# Editing a minibinder against the spore protease YyaC

The target is the spore protease YyaC from a Clostridiaceae bacterium.

Target sequence: MKDYIDVHKRGAAYDLSRAVNKRISSIPFDKTIIVLCIGTDRSTGDSLGPLVGYRLGKYRLPYIKVIGNLEWPVHAANLDQTLKRIKSETPHHFIIAIDACLGMPGHVGRITVGNGPIRPGAGLKKDLPETGDMHVTGIVNHGGWMEFMVLQNTRLSLVMKMAETIADGLHHALWKYNRSRMEYMSRSIR

Starting minibinder: MKKTVKKQMNALRVLYNGTYAAGKATGVISEDALALIDKITEAADALKEANGVTDEDVAYTEDDDD

Modelled complex:
């Protein structure tokens, strides 16, 4: 089952945080949560992931790794290498994949939270591996003909609003997970 | 009864968003501000439980601001 959040509604950050929390609250405490932000700043439409990673990177969250941001993006050319590095460095992990996608015109501005992987690079029809144990995607423009040009012509104000909403909701949900995990670890040591 | 609970939930959504925005006004949001934001979600959960309503019953619409 998926949750849909319209970025333009005043409850968007609240609803996103709740959708993420209900999916991560049961993740075993021996796993590291990895927020894998996929995209590049080379086009407005594909910059959603890196913008989320940039915003989240300002926080200190134990047991959480944020991979992919504006300076060090994760994209088609390095996704496989990044996934291999995650597996070797953090063998017990849970990946939240963040990516932009294209959709129906009436769905632009919709954020989707769902269990299971995504195939990154939506709208570019690349043969990339399925990625993530859950996902947060944003529909930044309509899909169809000439998709690479659509991504370049995507409104930055929309992408920035979506990135802020995703980062705020994720941050609160991840903070809550960390609090619960830190409390568990404290009681277990005693 | 659901319409009254929905209006209360929308007020909590507005409070959540405003508290988050105020907490970021000087940079990154503080631990204390996040703890307060978290209490708002606890209040929202308690409200839904006490009234036996689902998330769908209280989904936000702008018409409910009246």
């Amino acid at each position: 089952m998926k949750d849909y959040i319209d970025v333009h509604k005043r409850g968007a950050a609240y609803d996103l945080s709740r959708a993420v929390n209900k999916r991560i609250s049961s993740i075993p405490f021996d796993k590291t949560i990895i927020v894998l932000c996929i995209g590049t700043d080379r086009s407005t439409g594909d910059s959603l992931g890196p913008l989320v990673g940039y915003r989240l990177g300002k926080y200190r969250l134990p047991y959480i790794k944020v991979i992919g941001n504006l300076e060090w993006p994760v994209h088609a050319a390095n996704l496989d290498q990044t996934l291999k590095r995650i597996k070797s460095e953090t063998p017990h992990h849970f990946i939240i994949a963040i990516d932009a996608c294209l959709g129906m015109p009436g769905h632009v501005g919709r954020i989707t939270v769902g269990n299971g992987p995504i195939r990154p690079g939506a709208g570019l029809k690349k043969d990339l591996p399925e990625t993530g144990d859950m996902h947060v995607t944003g529909i930044v423009n309509h899909g169809g003909w000439m998709e690479f040009m659509v991504l370049q012509n995507t409104r930055l104000s929309l992408v920035m609003k979506m990135a802020e909403t995703i980062a705020d909701g994720l941050h609160h949900a991840l903070w809550k997970y960390n609090r619960s995990r830190m409390e568990y670890m404290s009681r277990s040591i005693r | 009864m659901k319409k009254t609970v929905k209006k209360q939930m929308n007020a909590l959504r507005v409070l959540y968003n405003g508290t988050y925005a105020a907490g970021k006004a000087t940079g990154v949001i503080s631990e204390d501000a996040l703890a307060l934001i978290d209490k708002i979600t606890e209040a929202a959960d308690a409200l839904k439980e006490a009234n036996g309503v689902t998330d769908e019953d209280v989904a936000y619409t702008e018409d409910d601001d009246d």

All structures and binding outcomes here are computational predictions, and none has been measured.

## 1. E31L

Binder Glu31, in helix 2, lies against target Trp175, hydrogen bonds to it and forms a salt bridge with Arg179. With leucine in its place, the modelled interface deteriorates. Leu31 only grazes Trp175, suggesting that hydrophobicity cannot replace the carboxylate's polar contacts.

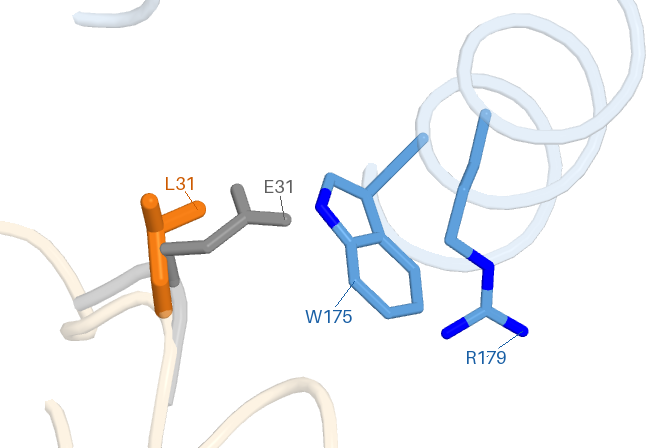
E31L beside target Trp175 and Arg179, with the old side chain gray, the new one orange and target residues blue. Only one of the repeated predictions is pictured each time, with dashes for its possible hydrogen bonds; the text counts only contacts that most of the models share.

## 2. D38T

Also in helix 2, binder Asp38 hydrogen bonds to target His172, contacts Trp175 and pairs with the charge of Lys176. The threonine variant is a poorer predicted binder. It keeps the hydrogen bond but loses the salt bridge and the Trp175 contact, so hydrogen bonding alone seems insufficient.

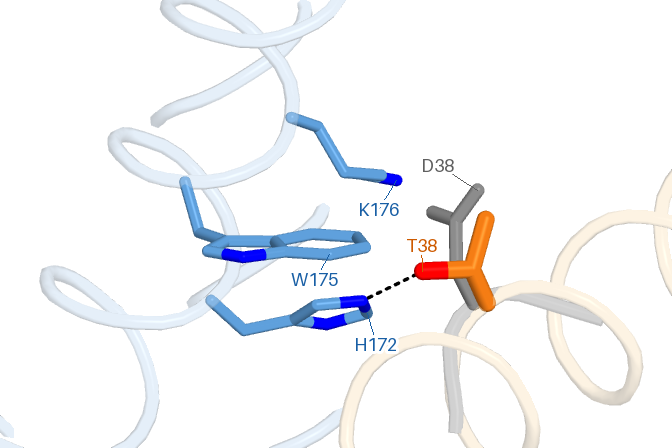
D38T with target His172, Trp175 and Lys176.

## 3. E31K

This edit reverses the charge of binder Glu31, the partner of target Trp175 and Arg179. The predicted effect is negative. Lys31 finds no stable contact, and although binder Asp38 picks up Arg179, both replacements point to a preference for an acid beside this basic patch.

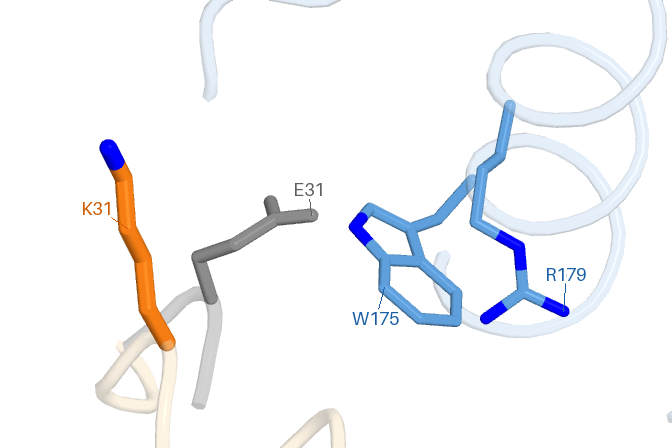
E31K with target Trp175 and Arg179.

## 4. L34F

Binder Leu34 nestles against target His171, His172 and Trp175. Phenylalanine here is computed to be strongly unfavorable. No reliable bound arrangement emerges, so there are no new contacts to read, but a rigid ring may be too bulky for the space.

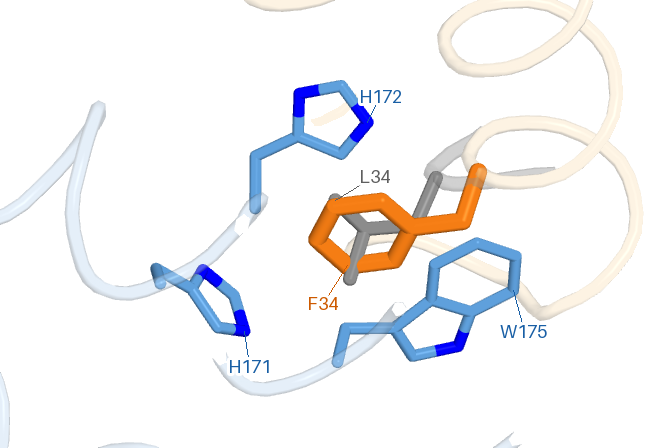
L34F with target His171, His172 and Trp175.

## 5. Y20E

In helix 1, binder Tyr20 rests on target Asp168 and hydrogen bonds to its backbone and to His171. The glutamate variant is far inferior by the score. Both hydrogen bonds disappear, and a negative charge now sits beside Asp168. Repulsion and the missing ring probably both contribute.

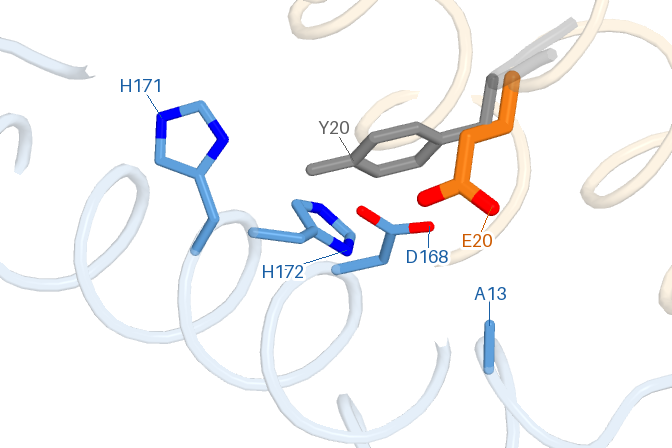
Y20E with target Ala13, Asp168, His171 and His172.

## 6. D38L

Leucine replaces binder Asp38, which engages target His172, Trp175 and Lys176. The modelled interface deteriorates. Leu38 touches Trp175 and Lys176 but offers neither hydrogen bond nor salt bridge. As with threonine, the missing charge is a likely cost.

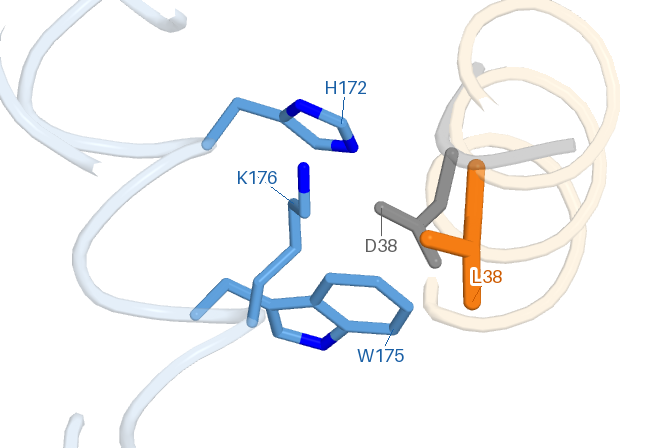
D38L with target His172, Trp175 and Lys176.

## 7. Y16R/L34V/K48Y

Binder Tyr16 contacts target Ala13, Tyr14 and His172, hydrogen bonding to the last. Binder Leu34 meets His171, His172 and Trp175, while Lys48 merely brushes Tyr14. Changing all three gives a much poorer predicted binder, with no dependable placement on the target. Lost packing at position 16 or 34 could be responsible, but the edits cannot be separated.

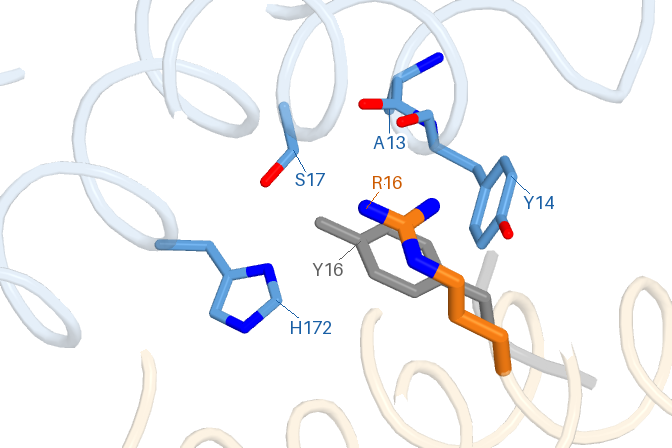
Y16R, with the variant laid onto the earlier design's pose, near target Ala13, Tyr14, Ser17 and His172.

## 8. I29A

Binder Ile29, in the loop between the helices, leans on target Tyr59. Shortening it to alanine has a large negative predicted effect. Ala29 scarcely reaches Tyr59 or His171, and binder Leu34 loses its contact with His172. The larger hydrophobic side chain probably helps seat this end of the binder.

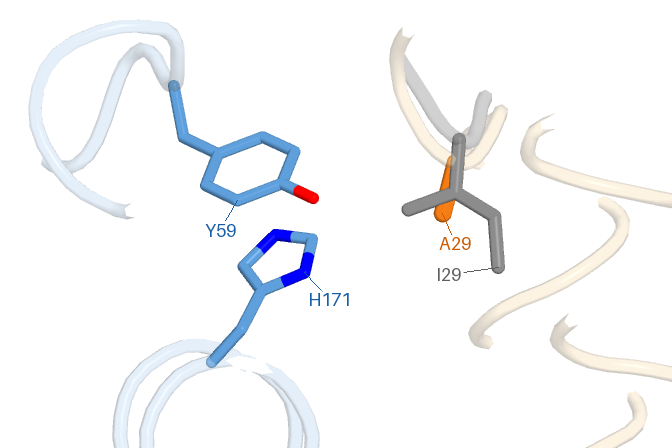
I29A with target Tyr59 and His171.

## 9. M9Y

Binder Met9, in helix 1, lies against target Tyr14. With tyrosine there, the modelled interface improves, and this variant becomes the running best. Tyr9 keeps the packing and adds a hydrogen bond to Tyr14, a plausible source of the gain. Elsewhere, binder Asp55 pairs with target Arg18.

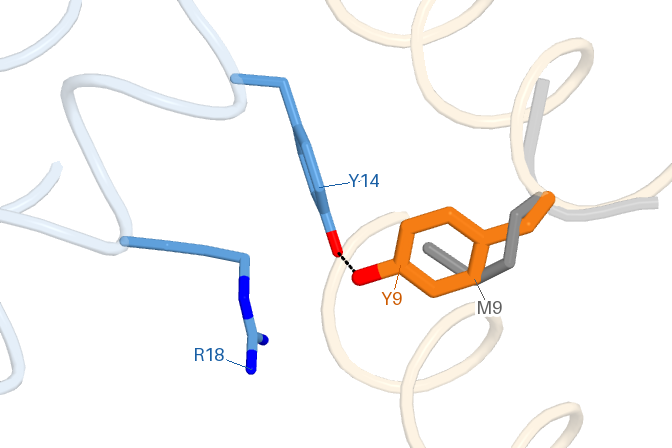
M9Y with target Tyr14 and Arg18.

## 10. N17D

Binder Asn17, in helix 1, hydrogen bonds to the backbone of target Arg10. Aspartate is computed to be favorable, and joins M9Y in the running best. Asp17 hydrogen bonds to the target backbone from Gly11 through Tyr14, where a loop enters a helix. Exposed backbone NH groups at the start of a helix suit a carboxylate, which likely explains the advantage.

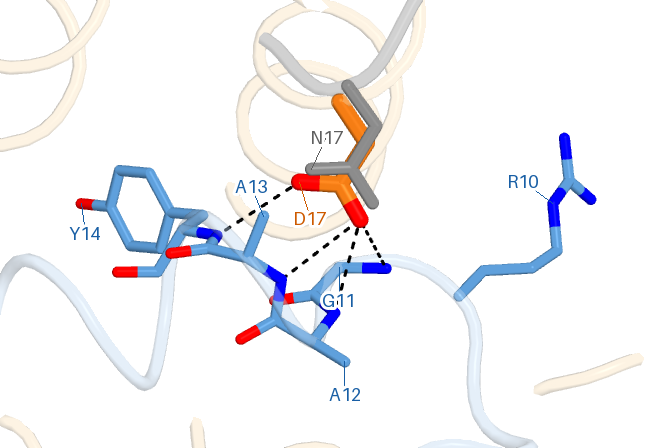
N17D with target Arg10, Gly11, Ala12, Ala13 and Tyr14.

## 11. Y16F

This edit removes the hydroxyl of binder Tyr16, which contacts target Ala13 and Tyr14 and now hydrogen bonds to both Ser17 and His172. The variant is far inferior by the score and has no trustworthy bound structure. The hydroxyl may help position the binder in this particular sequence, though no contacts are available to confirm that.

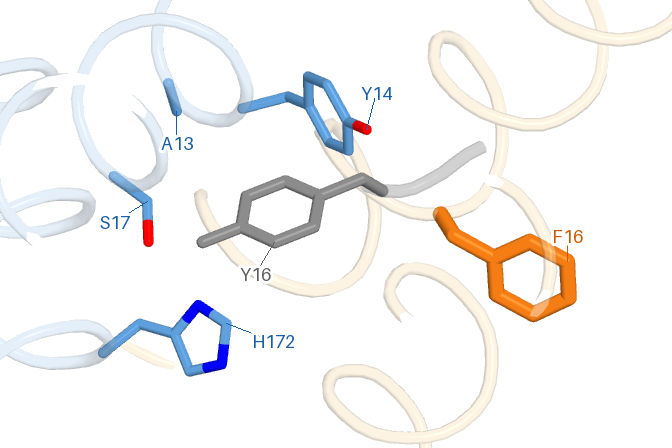
Y16F, with the variant laid onto the earlier design's pose, near target Ala13, Tyr14, Ser17 and His172.

## 12. D38F

Binder Asp38 still hydrogen bonds to target His172, touches Trp175 and pairs with Lys176. Substituting phenylalanine makes the modelled interface deteriorate sharply. The ring meets Trp175 and Lys176, but the side chain's polar interactions vanish. Every neutral replacement tried here has fared worse than aspartate, and bulk may add to the penalty.

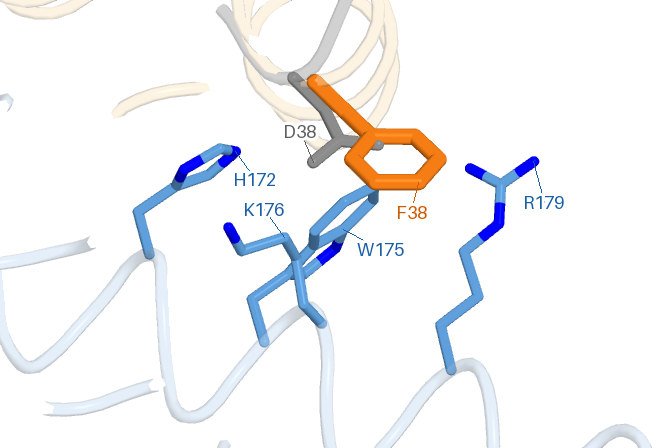
D38F with target His172, Trp175, Lys176 and Arg179.

## 13. Y9T/Y20F/Y60V

Binder Tyr9 hydrogen bonds to target Tyr14, binder Tyr20 to His171 and the Asp168 backbone, and binder Tyr60, in the tail, touches Lys9. Replacing all three leaves the score essentially unchanged, and the running best stands. Thr9 hardly meets Tyr14, while Phe20 stays on Asp168 and Val60 on Lys9. The ring at position 20 may matter more than its hydroxyl, although the edits could offset one another.

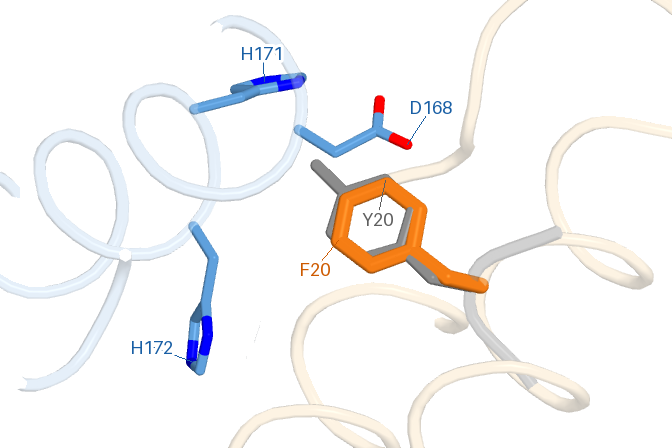
Y20F with target Asp168, His171 and His172.

## 14. Q8M/A44V/E62D

Binder Gln8 has no lasting target contact, Ala44 in helix 2 touches target Tyr14, and Glu62 in the tail forms a salt bridge with Lys9. The combined variant is a better predicted binder, so all three edits enter the running best.

Asp62 keeps the salt bridge, but neither Met8 nor Val44 holds a target contact. Binder Leu12 takes over from Tyr9 against target Tyr14, binder Tyr16 bonds to the Asp168 backbone, and Tyr20 reaches Tyr59. This suggests a shift in how the binder sits, for which no single edit can be credited.

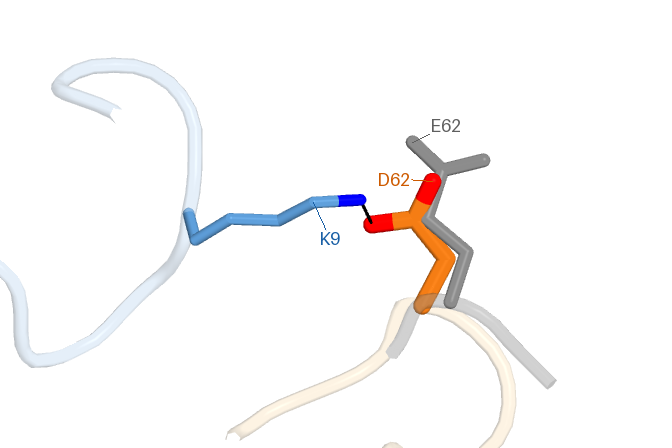
E62D near target Lys9, with the old binder laid onto the new pose.

## 15. R13D

In helix 1, binder Arg13 lies along target Gly11 and Tyr14 and forms a salt bridge with Asp15. Reversing its charge is computed to be strongly unfavorable, and no convincing complex results. Aspartate would presumably repel Asp15 while giving up the long side chain's packing.

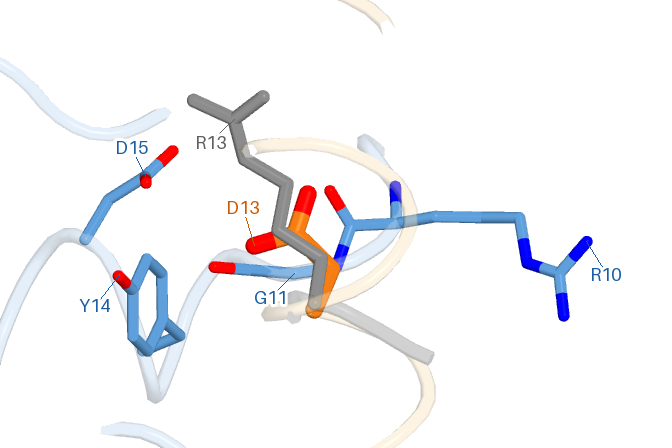
R13D, with the variant laid onto the earlier design's pose, near target Arg10, Gly11, Tyr14 and Asp15.

## 16. R13N

Neutral asparagine now replaces binder Arg13, the partner of target Gly11, Tyr14 and Asp15. The predicted effect is strongly negative. Asn13 keeps only the Gly11 contact, and nearby binder Tyr16 and Asp17 lose their hydrogen bonds to His172 and Gly11, respectively. Avoiding repulsion is apparently not enough: the site seems to need arginine's charge, reach or both.

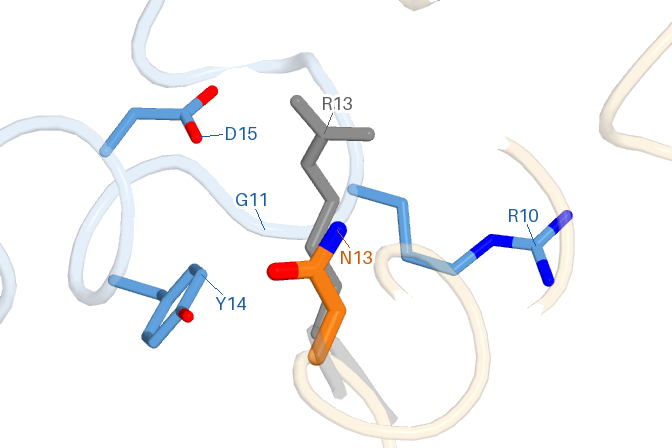
R13N with target Arg10, Gly11, Tyr14 and Asp15.

## 17. L34M

In the running best, binder Leu34 touches target His172 and Trp175. Methionine leaves the modelled interface about as good as before and is not carried forward. Met34 keeps those contacts and adds His171, though binder Tyr16 and Asp17 give up hydrogen bonds. Its flexible chain probably fits where phenylalanine's ring could not.

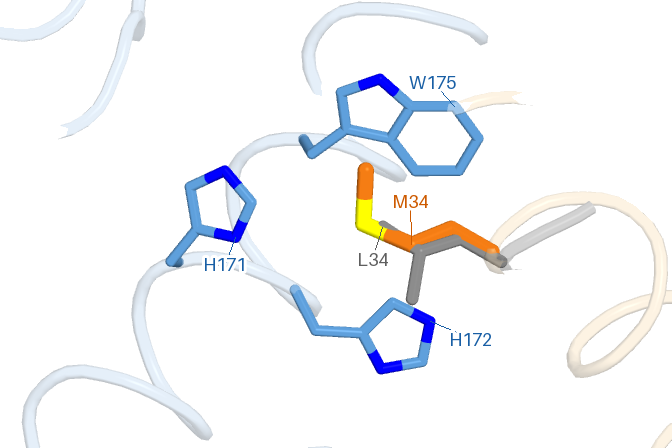
L34M with target His171, His172 and Trp175.

## 18. Y16F/D17N/D62E

Binder Tyr16 hydrogen bonds to target His172 and the Asp168 backbone, Asp17 bonds to the Gly11 backbone, and Asp62 pairs with Lys9. Together, the edits have a roughly neutral predicted effect, so the running best is retained.

Phe16 packs against target Ala13, Tyr14, Ser17, Asp168 and His172. Asn17 returns to the Arg10 backbone, and Glu62 only skims Lys9. Y16F alone was very costly in variant 11, so the hydroxyl's value appears to depend on the surrounding sequence. Which difference makes its loss tolerable is unresolved.

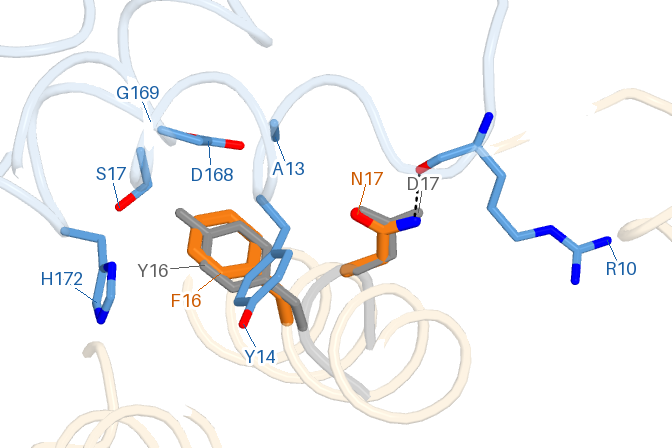
Y16F and D17N with target Arg10, Ala13, Tyr14, Ser17, Asp168, Gly169 and His172.

## The final design

The best design overall is variant 14, carrying Q8M/M9Y/N17D/A44V/E62D. It is far superior to the start by the score, and its interface is modelled with confidence.

Final sequence: MKKTVKKMYNALRVLYDGTYAAGKATGVISEDALALIDKITEAVDALKEANGVTDEDVAYTDDDDD

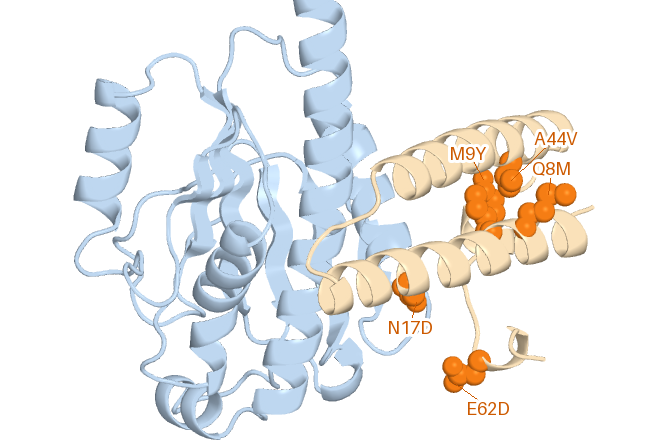
The final complex, with the target pale blue, the binder pale orange and side chains that differ from the start as orange spheres.

## What the predictions favor against YyaC

In binder helix 1, the predictions favor arginine at 13 opposite target Asp15, and aspartate at 17 against the backbone near Gly11. They favor aromatic rings at 16, beside target Tyr14 and His172, and at 20, beside Asp168. Tyrosine is the safer choice, since phenylalanine was tolerated only alongside other edits. Tyrosine at 9 helped when introduced, but no longer contacts the target in the final model.

The binder's loop benefits from a sizeable hydrophobic residue at 29 against target Tyr59. In helix 2, leucine or methionine suits position 34, against His172 and Trp175. Acids are preferred at 31 and 38, near Trp175, Lys176 and Arg179, although the final model retains their hydrogen bonds without their salt bridges. Binder Lys24, Asp45 and Asp65 also pair with opposite target charges, but were never varied.

The predictions argue against short polar or acidic residues at binder position 13, an acid at 20, alanine at 29, a bulky ring at 34, and giving up the carboxylate at 31 or 38.